# Nanobody variants against a bacterial C-deglycosylation enzyme beta subunit

The target is the beta subunit of a bacterial C-deglycosylation enzyme.

Target sequence: MLPDQIIEPDTLRTDDGRVSVSIRIPWYRALPLSSVSQVGLDIDGHQVPNESIVWRTAHGERYALDELPPRHDKWWFVLDSAVLEGDLPPLAEADEHEVHVVIGLYIPYVPAADGAPLVLEQDRKTMKLEAAA

Starting nanobody (VHH), numbered sequentially along the chain: QVQLVESGGGLVQPGGSLRLSCAASGFTSSFGLMTWVRQAPGKGPEWIATIGQVGGTFYADSTKGRFTISRDNAKNTLYLQMTSLKPEDTALYYCARQELDFEEYKGLYYRGPGTQVTVSS

Computed backbone of the complex, before any changes:
């Protein structure tokens, strides 16, 4: 329920054929990583392949997306940044690039009228692509 | 052009098992969520289970421990394995797919016609 507050500005980086961006939880409280049901990352309208995406926690732990479901023991806190890192897609010839992030969260106490108790949020920001220092 | 078609329903005795299938076609988005929903006669829809794009599974309390959601990406097919069936599980079971419309910030919702499950002695 916090649209447009996922992508941290000025965090789009590239290194050795990879791209990364920092993200904040689109919920008002911490959730375990097992609550993440969906992750999407697009740059300039091109999808970063999900199988290439590594989730890096604020504490430096690294998970492929399909390794998140069993992580009931790792939590994404409101003040922590996570990093999505994946294969660099084709880029537009421009100084700035459009980043889209989609995050799905399982929130069992949210009433769902006719669907799953899931929050599906997205964010879109334009920023410069910077080389990793 | 998108289509969801359920199968595998039928009549089963209490305590029995069934496996439902949902064949999906025409979807190109990588962001879809796949869900099973049931609707009993005279009642509203009830969420049963969801499998996320990343493979995580989530279940309603009413069916937790008895039902298992899974998917086969090679066959583009969603499954619901049901065990320990009760008369209260009698319903039309349908699969659904939820996607985001990036242009309008709205979910796109697709569902199939459903398959009937009847649990009766």

All structures are computed, and the effect of each swap is inferred from the predicted complex rather than measured.

## 1. L33R and V54W

Binder Leu33 in CDR1 rests against target Gln38 and Leu118, and Val54 in CDR2 against target Ser37 and Leu65. The predicted outcome of L33R with V54W is a large loss of binding, so the starting design remains the baseline. The variant cannot be placed reliably on the target. A charge beside Leu118 or a bulky indole beside Leu65 could each be responsible.

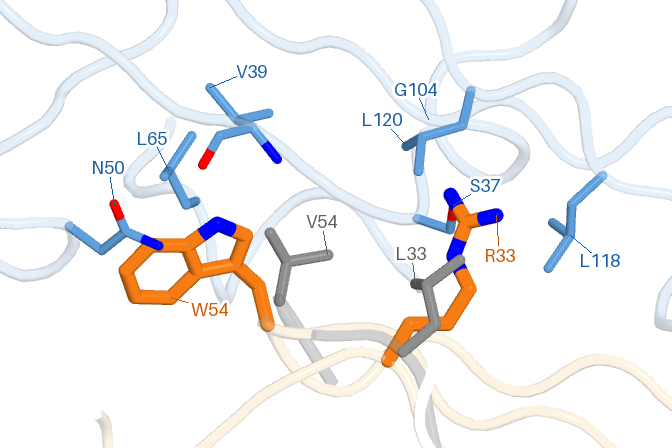
V54W and L33R laid onto the baseline pose, with old side chains gray, new ones orange and target residues, including Ser37, Leu65 and Leu118, blue. In every panel, a dashed line is a polar contact in that particular model; the text follows the consensus of the predictions, so the two can differ.

## 2. G55R

Binder Gly55 in CDR2 only grazes target Pro69. G55R is predicted to disfavor binding and is dropped. No dependable complex emerges to explain the loss, though the loop may need glycine's small size or backbone freedom.

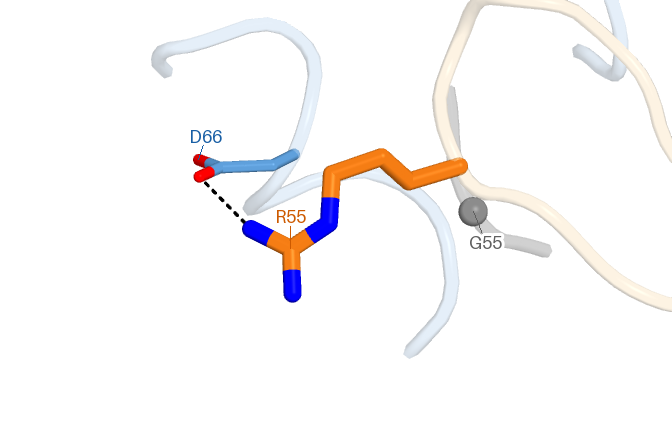
G55R, shown with target Asp66.

## 3. T35Y

Binder Thr35 in CDR1 makes only faint contact with target Ala116. With T35Y, the nanobody is predicted to be a better binder, and this variant becomes the baseline. Tyr35 hydrogen-bonds to target Asp114 and lies against Asp114, Ala116 and Leu118. The long aromatic side chain probably fills a gap that threonine cannot span, while offering a hydroxyl to the carboxylate.

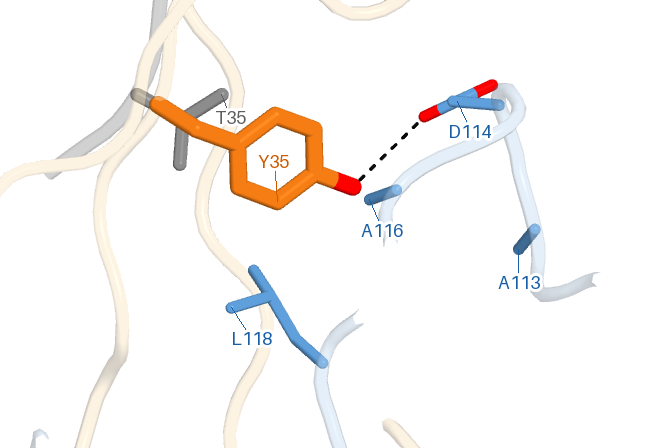
T35Y, shown with target Ala113, Asp114, Ala116 and Leu118.

## 4. S30G and G56N

In this baseline, binder Ser30 in CDR1 brushes target Gln38 and Gln47, and Gly56 in CDR2 brushes target Pro69. For S30G with G56N, predicted binding is down, and neither swap is kept. Gly30 retains only a light touch on Gln38, while Asn56 meets Pro69 and hydrogen-bonds to the backbone of target Val36. Binder Phe31 and Gly32 also gain interactions, so the contacts do not readily explain the decline.

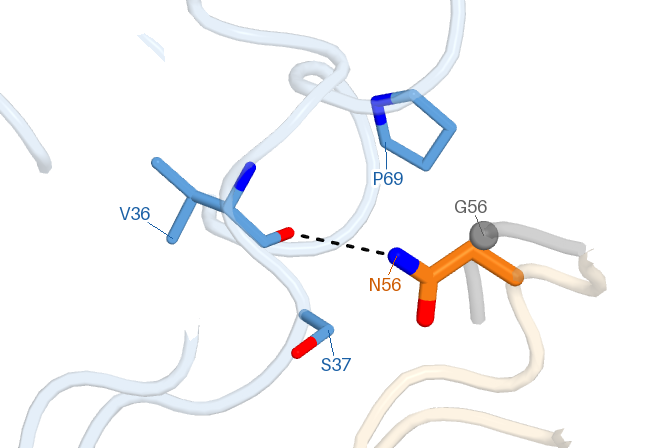
G56N, shown with target Val36, Ser37 and Pro69.

## 5. F58L

Binder Phe58 in CDR2 lies against target Ser37 and Tyr106. F58L is expected to disfavor complex formation and is set aside. Leu58 keeps Tyr106 but trades Ser37 for target Pro117. Tyr106 also loses binder Trp47 and instead meets binder Thr50 and the backbones of Gly52 and Gly56. A flat aromatic ring may fit this surface better than a branched side chain.

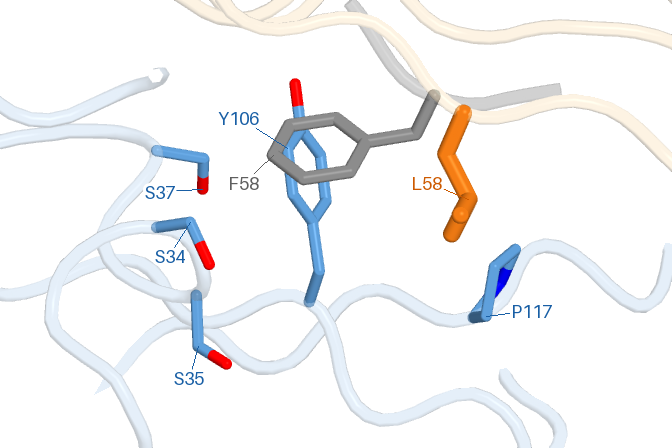
F58L, shown with target Ser37, Tyr106 and Pro117.

## 6. G52I

Binder Gly52 in CDR2 is in marginal contact with target Ser37. The computed outcome of G52I is a large loss of binding, and glycine stays. The variant has no trustworthy pose. A branched side chain plausibly crowds the neighboring CDR2 backbone, which hydrogen-bonds to that of Ser37.

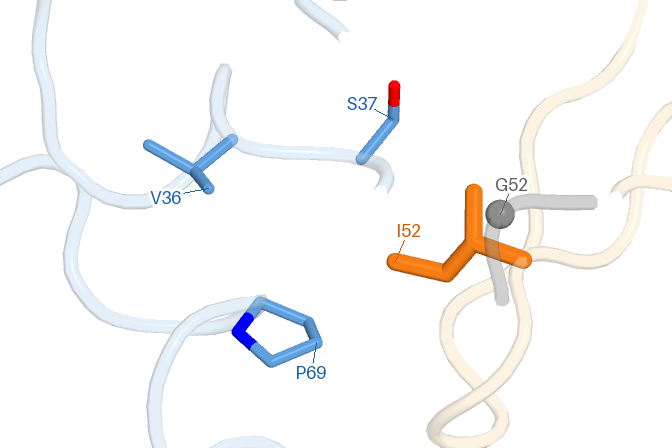
G52I, shown with target Val36, Ser37 and Pro69.

## 7. V54E and L100I

Binder Val54 pairs its backbone with that of target Ser37 and contacts Ser37, Leu65 and Pro69. Leu100 in CDR3 sits on target Val102, Leu120 and Gln122. Together, V54E and L100I are predicted to strongly disfavor binding, and the baseline stands. No reliable arrangement is found. Glutamate would put a charge against nonpolar Leu65 and Pro69, making it the likelier cause, although it is not tested alone.

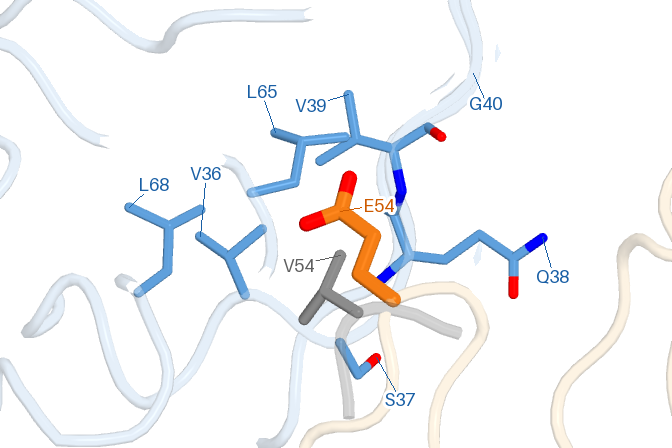
V54E laid onto the baseline pose, with target Val36, Ser37, Leu65 and Leu68.

## 8. G55V

Binder Gly55, just within reach of target Pro69, is now changed to valine. G55V gives a poorer predicted binder than the baseline and is discarded. Val55 reaches target Asp66, but binder Tyr35 loses target Asp114, and binder Gln53 loses its hydrogen bond to the target Val39 backbone. Since arginine also fares worse, glycine may permit a loop shape that larger residues disturb.

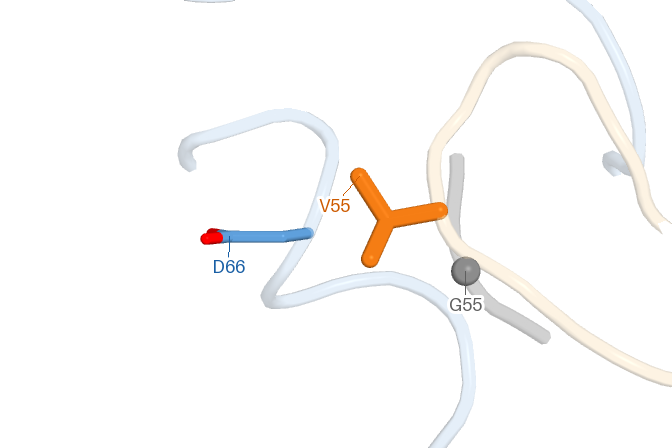
G55V, shown with target Asp66.

## 9. Q53N and V54T

Binder Gln53 and Val54 in CDR2 hydrogen-bond through their backbones to that of target Ser37. Gln53 also touches target Gln38 and bonds to the Val39 backbone, while Val54 leans on target Ser37, Leu65 and Pro69. Q53N with V54T is expected to strongly favor complex formation, and both swaps enter the baseline.

Asn53 keeps glutamine's contacts and, like binder Gly32, gains a backbone hydrogen bond to Gln38. Thr54 loses Leu65 but bonds to the target backbone at Val36 and Ser37. The shorter amide may seat the loop more closely, while threonine adds a hydroxyl to a valine-like shape; their contributions cannot be separated. The gain comes even though binder Tyr35 loses target Asp114.

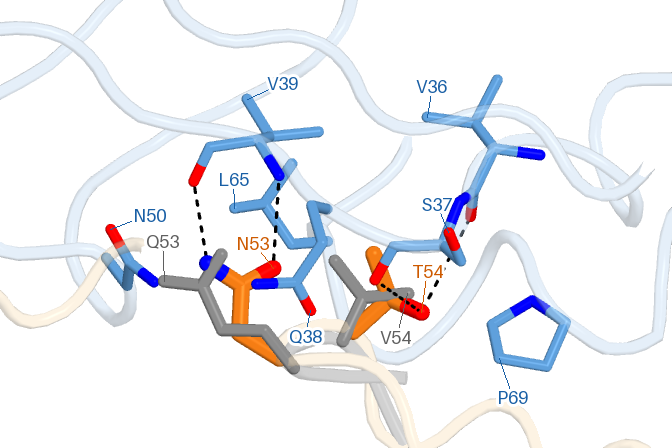
Q53N and V54T, shown with target Val36, Ser37, Gln38, Val39 and Pro69.

## 10. N53Q and F102Y

Binder Asn53 engages target Ser37, Gln38 and Val39, and Phe102 in CDR3 contacts target His100, Gln122 and Arg124. For N53Q with F102Y, modelled binding is down, and the pair is not retained. Gln53 lacks the hydrogen bonds to Gln38 and Val39, and Tyr102 keeps only Arg124. The longer amide or the added hydroxyl may each fit less well.

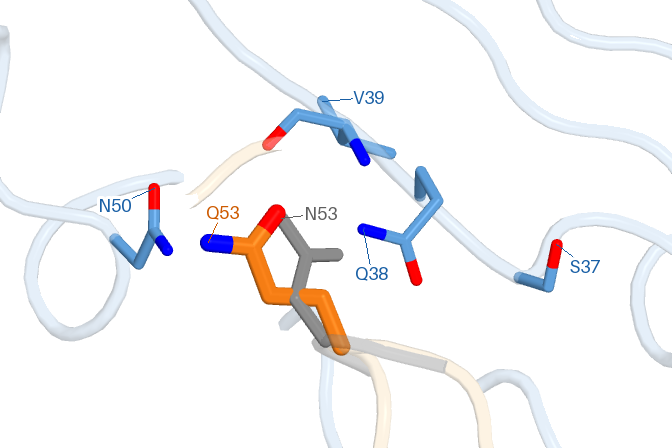
N53Q, shown with target Ser37, Gln38, Val39 and Asn50.

## 11. Y35R and L100T

Binder Tyr35 now rests on target Gly115, and binder Leu100 covers target Val102, Leu120, Glu121 and Gln122. Y35R with L100T has a large loss of binding as its predicted outcome, leaving the baseline unchanged. Arg35 merely skims target Gly115 and Ala116, and Thr100 holds only Gln122. Reduced nonpolar packing at either site is a plausible cause.

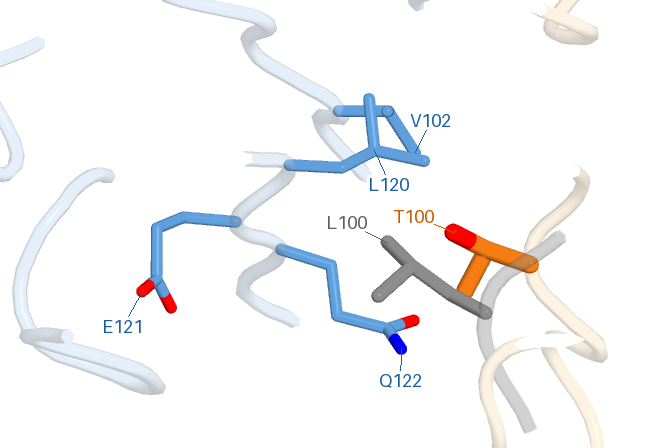
L100T, shown with target Val102, Leu120, Glu121 and Gln122.

## 12. G32L and G52Q

The backbone of binder Gly32 in CDR1 hydrogen-bonds to target Gln38, and binder Gly52 lightly touches target Ser37 and Gln38. Together, G32L and G52Q are computed to strongly disfavor binding, so both glycines stay. As with G52I, the nanobody cannot be positioned with confidence. This suggests little room at position 52 but leaves the effect of Leu32 unresolved.

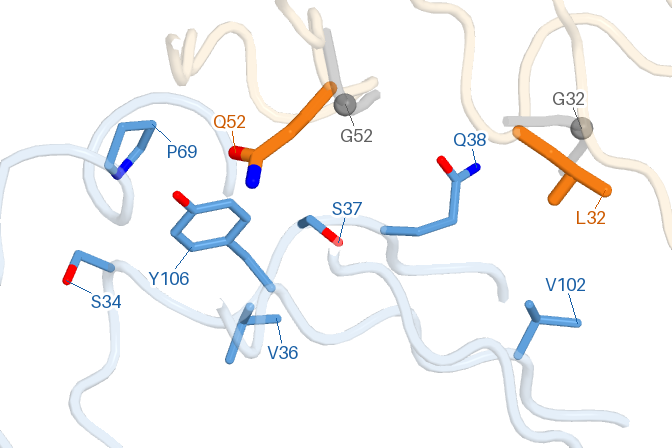
G32L and G52Q, shown with target Ser37, Gln38, Val102 and Tyr106.

## 13. L100I and G107F

Binder Leu100 spans target Val102, Leu120, Glu121 and Gln122, whereas Gly107, also in CDR3, has no consistent partner. L100I with G107F yields a better predicted binder, and both swaps are carried forward. Ile100 keeps Val102 and Leu120, and Phe107 lies across Leu120, Glu121 and Gln122. Elsewhere, binder Tyr35 regains its hydrogen bond to target Asp114. The new ring probably buries more of the target strand, although neither swap is isolated. Isoleucine's acceptability here adds to the suspicion of glutamate in variant 7.

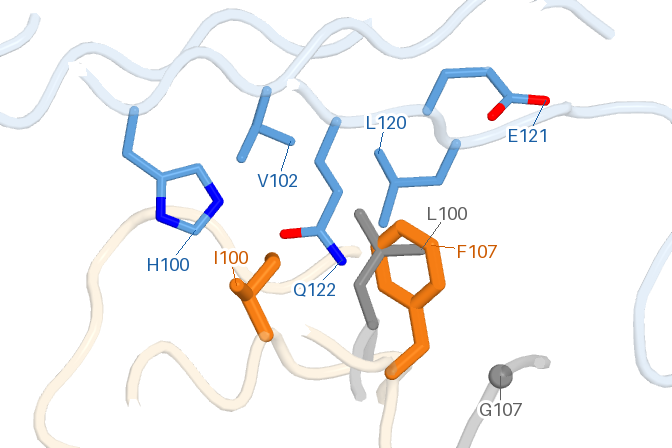
L100I and G107F, shown with target Val102, Leu120, Glu121 and Gln122.

## 14. S30N and N53Q

Binder Ser30 hydrogen-bonds to target Gln47 through its side chain and backbone, and binder Asn53 holds target Ser37 to Val39. For S30N with N53Q, predicted binding is sharply down, and the variant is dropped. Asn30 still bonds to Gln47, but its backbone now bonds to target Asn50. Binder Gln53 and Gly32 lose their backbone bonds to target Gln38, and binder Tyr35 its bond to target Asp114. As in variant 10, glutamine may be too long, though Asn30 could share the blame.

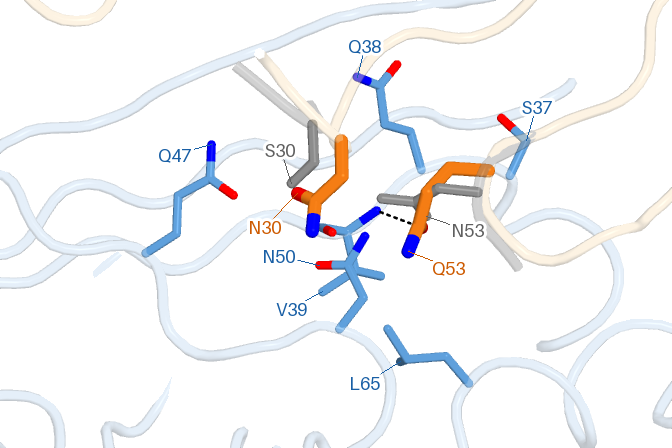
S30N and N53Q, shown with target Ser37, Gln38, Gln47 and Asn50.

## 15. F58I

Binder Phe58 still sits against target Ser37 and Tyr106. F58I is expected to strongly disfavor complex formation, and phenylalanine stays. Ile58 touches only Tyr106, and binder Val37, Thr50 and Phe107 lose target Asp114, Leu118 and Glu121, respectively. Taken with F58L, this suggests that hydrophobicity alone cannot replace the ring's shape.

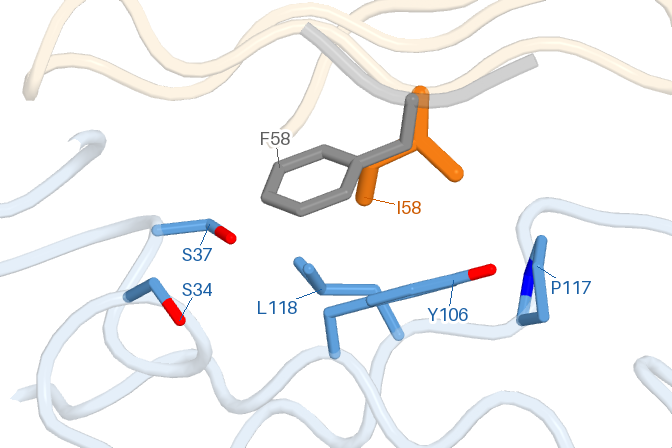
F58I, shown with target Ser37, Tyr106, Pro117 and Leu118.

## 16. S29L

Binder Ser29 in CDR1 has only glancing contact with target Gln47. The modelled outcome of S29L is a large loss of binding, and serine is retained. Leu29 finds no stable partner. Binder Ser30 loses its backbone bond to Gln47, and binder Phe31 loses its backbone bond to target Gln38 and its contact with target Asp42. Serine may therefore act indirectly, by supporting the shape of CDR1.

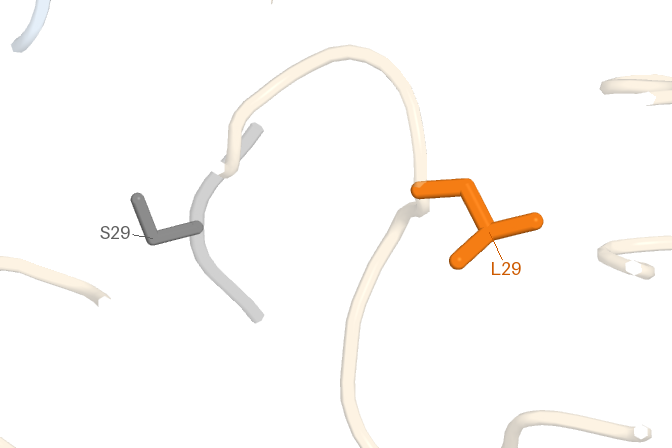
S29L, with the baseline binder laid onto the variant's pose and no target residue near enough to draw.

## 17. N53T and K106D

Binder Asn53 bonds to target Ser37, Gln38 and Val39, while Lys106 in CDR3 scarcely reaches target Gln122. Together, N53T and K106D are predicted to strongly disfavor binding and are not adopted. Thr53 loses the backbone bond to Gln38, Asp106 remains peripheral, and CDR1 gives up contacts with target Leu41, Asp42 and Gln47. Branching at position 53 may shift the loops, but the charge reversal could also contribute.

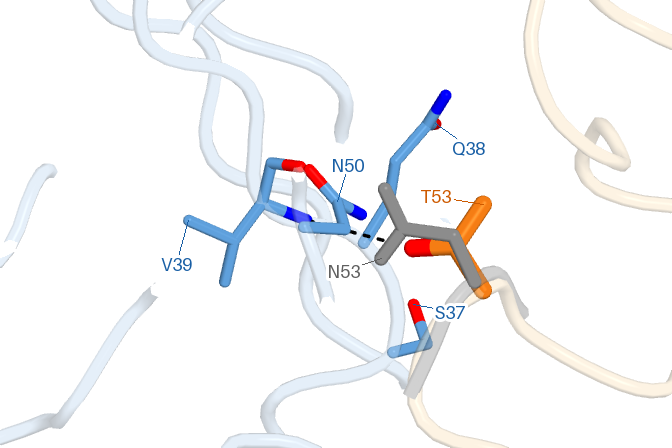
N53T, shown with target Ser37, Gln38, Val39 and Asn50.

## Final design and target preferences

Variant 13 ranks highest in the series. It carries T35Y, Q53N, V54T, L100I and G107F, has a confidently modelled interface, and is predicted to bind far better than the starting design.

Final sequence: QVQLVESGGGLVQPGGSLRLSCAASGFTSSFGLMYWVRQAPGKGPEWIATIGNTGGTFYADSTKGRFTISRDNAKNTLYLQMTSLKPEDTALYYCARQEIDFEEYKFLYYRGPGTQVTVSS

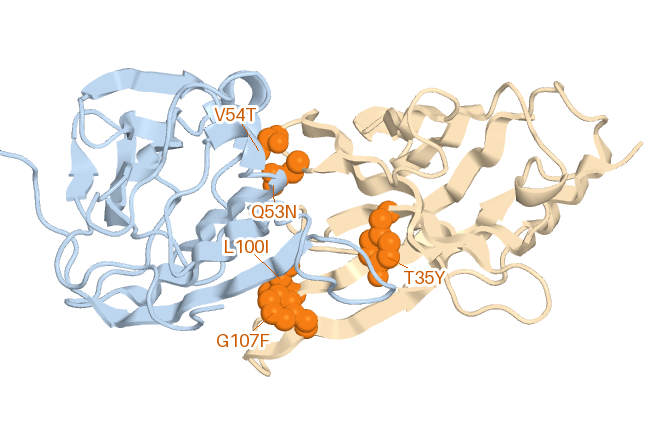
The whole final complex, with the target pale blue, the binder pale orange and side chains that differ from the start as orange spheres.

The predictions favor a binder that hydrogen-bonds closely to target Ser37, Gln38 and Val39, with compact, polar Asn53 and Thr54 as the preferred pair. In CDR1, they favor a small serine at position 29, next to Ser30 and Phe31, which engage target Gln47 and Gly40 to Asp42. Aromatic rings are preferred at binder position 35, facing the target's Asp114 loop, and at 58, facing target Tyr106. In CDR3, aliphatic Ile100 together with aromatic Phe107 suits the surface formed by target Val102 and Leu120 to Gln122.

The predictions argue against enlarging binder Gly52 or Gly55, placing leucine at 29, or making position 58 aliphatic. On the weaker evidence of paired swaps, they also discourage bulk or charge at 54, glutamine or threonine at 53, arginine at 33 or 35, and a small polar residue at 100.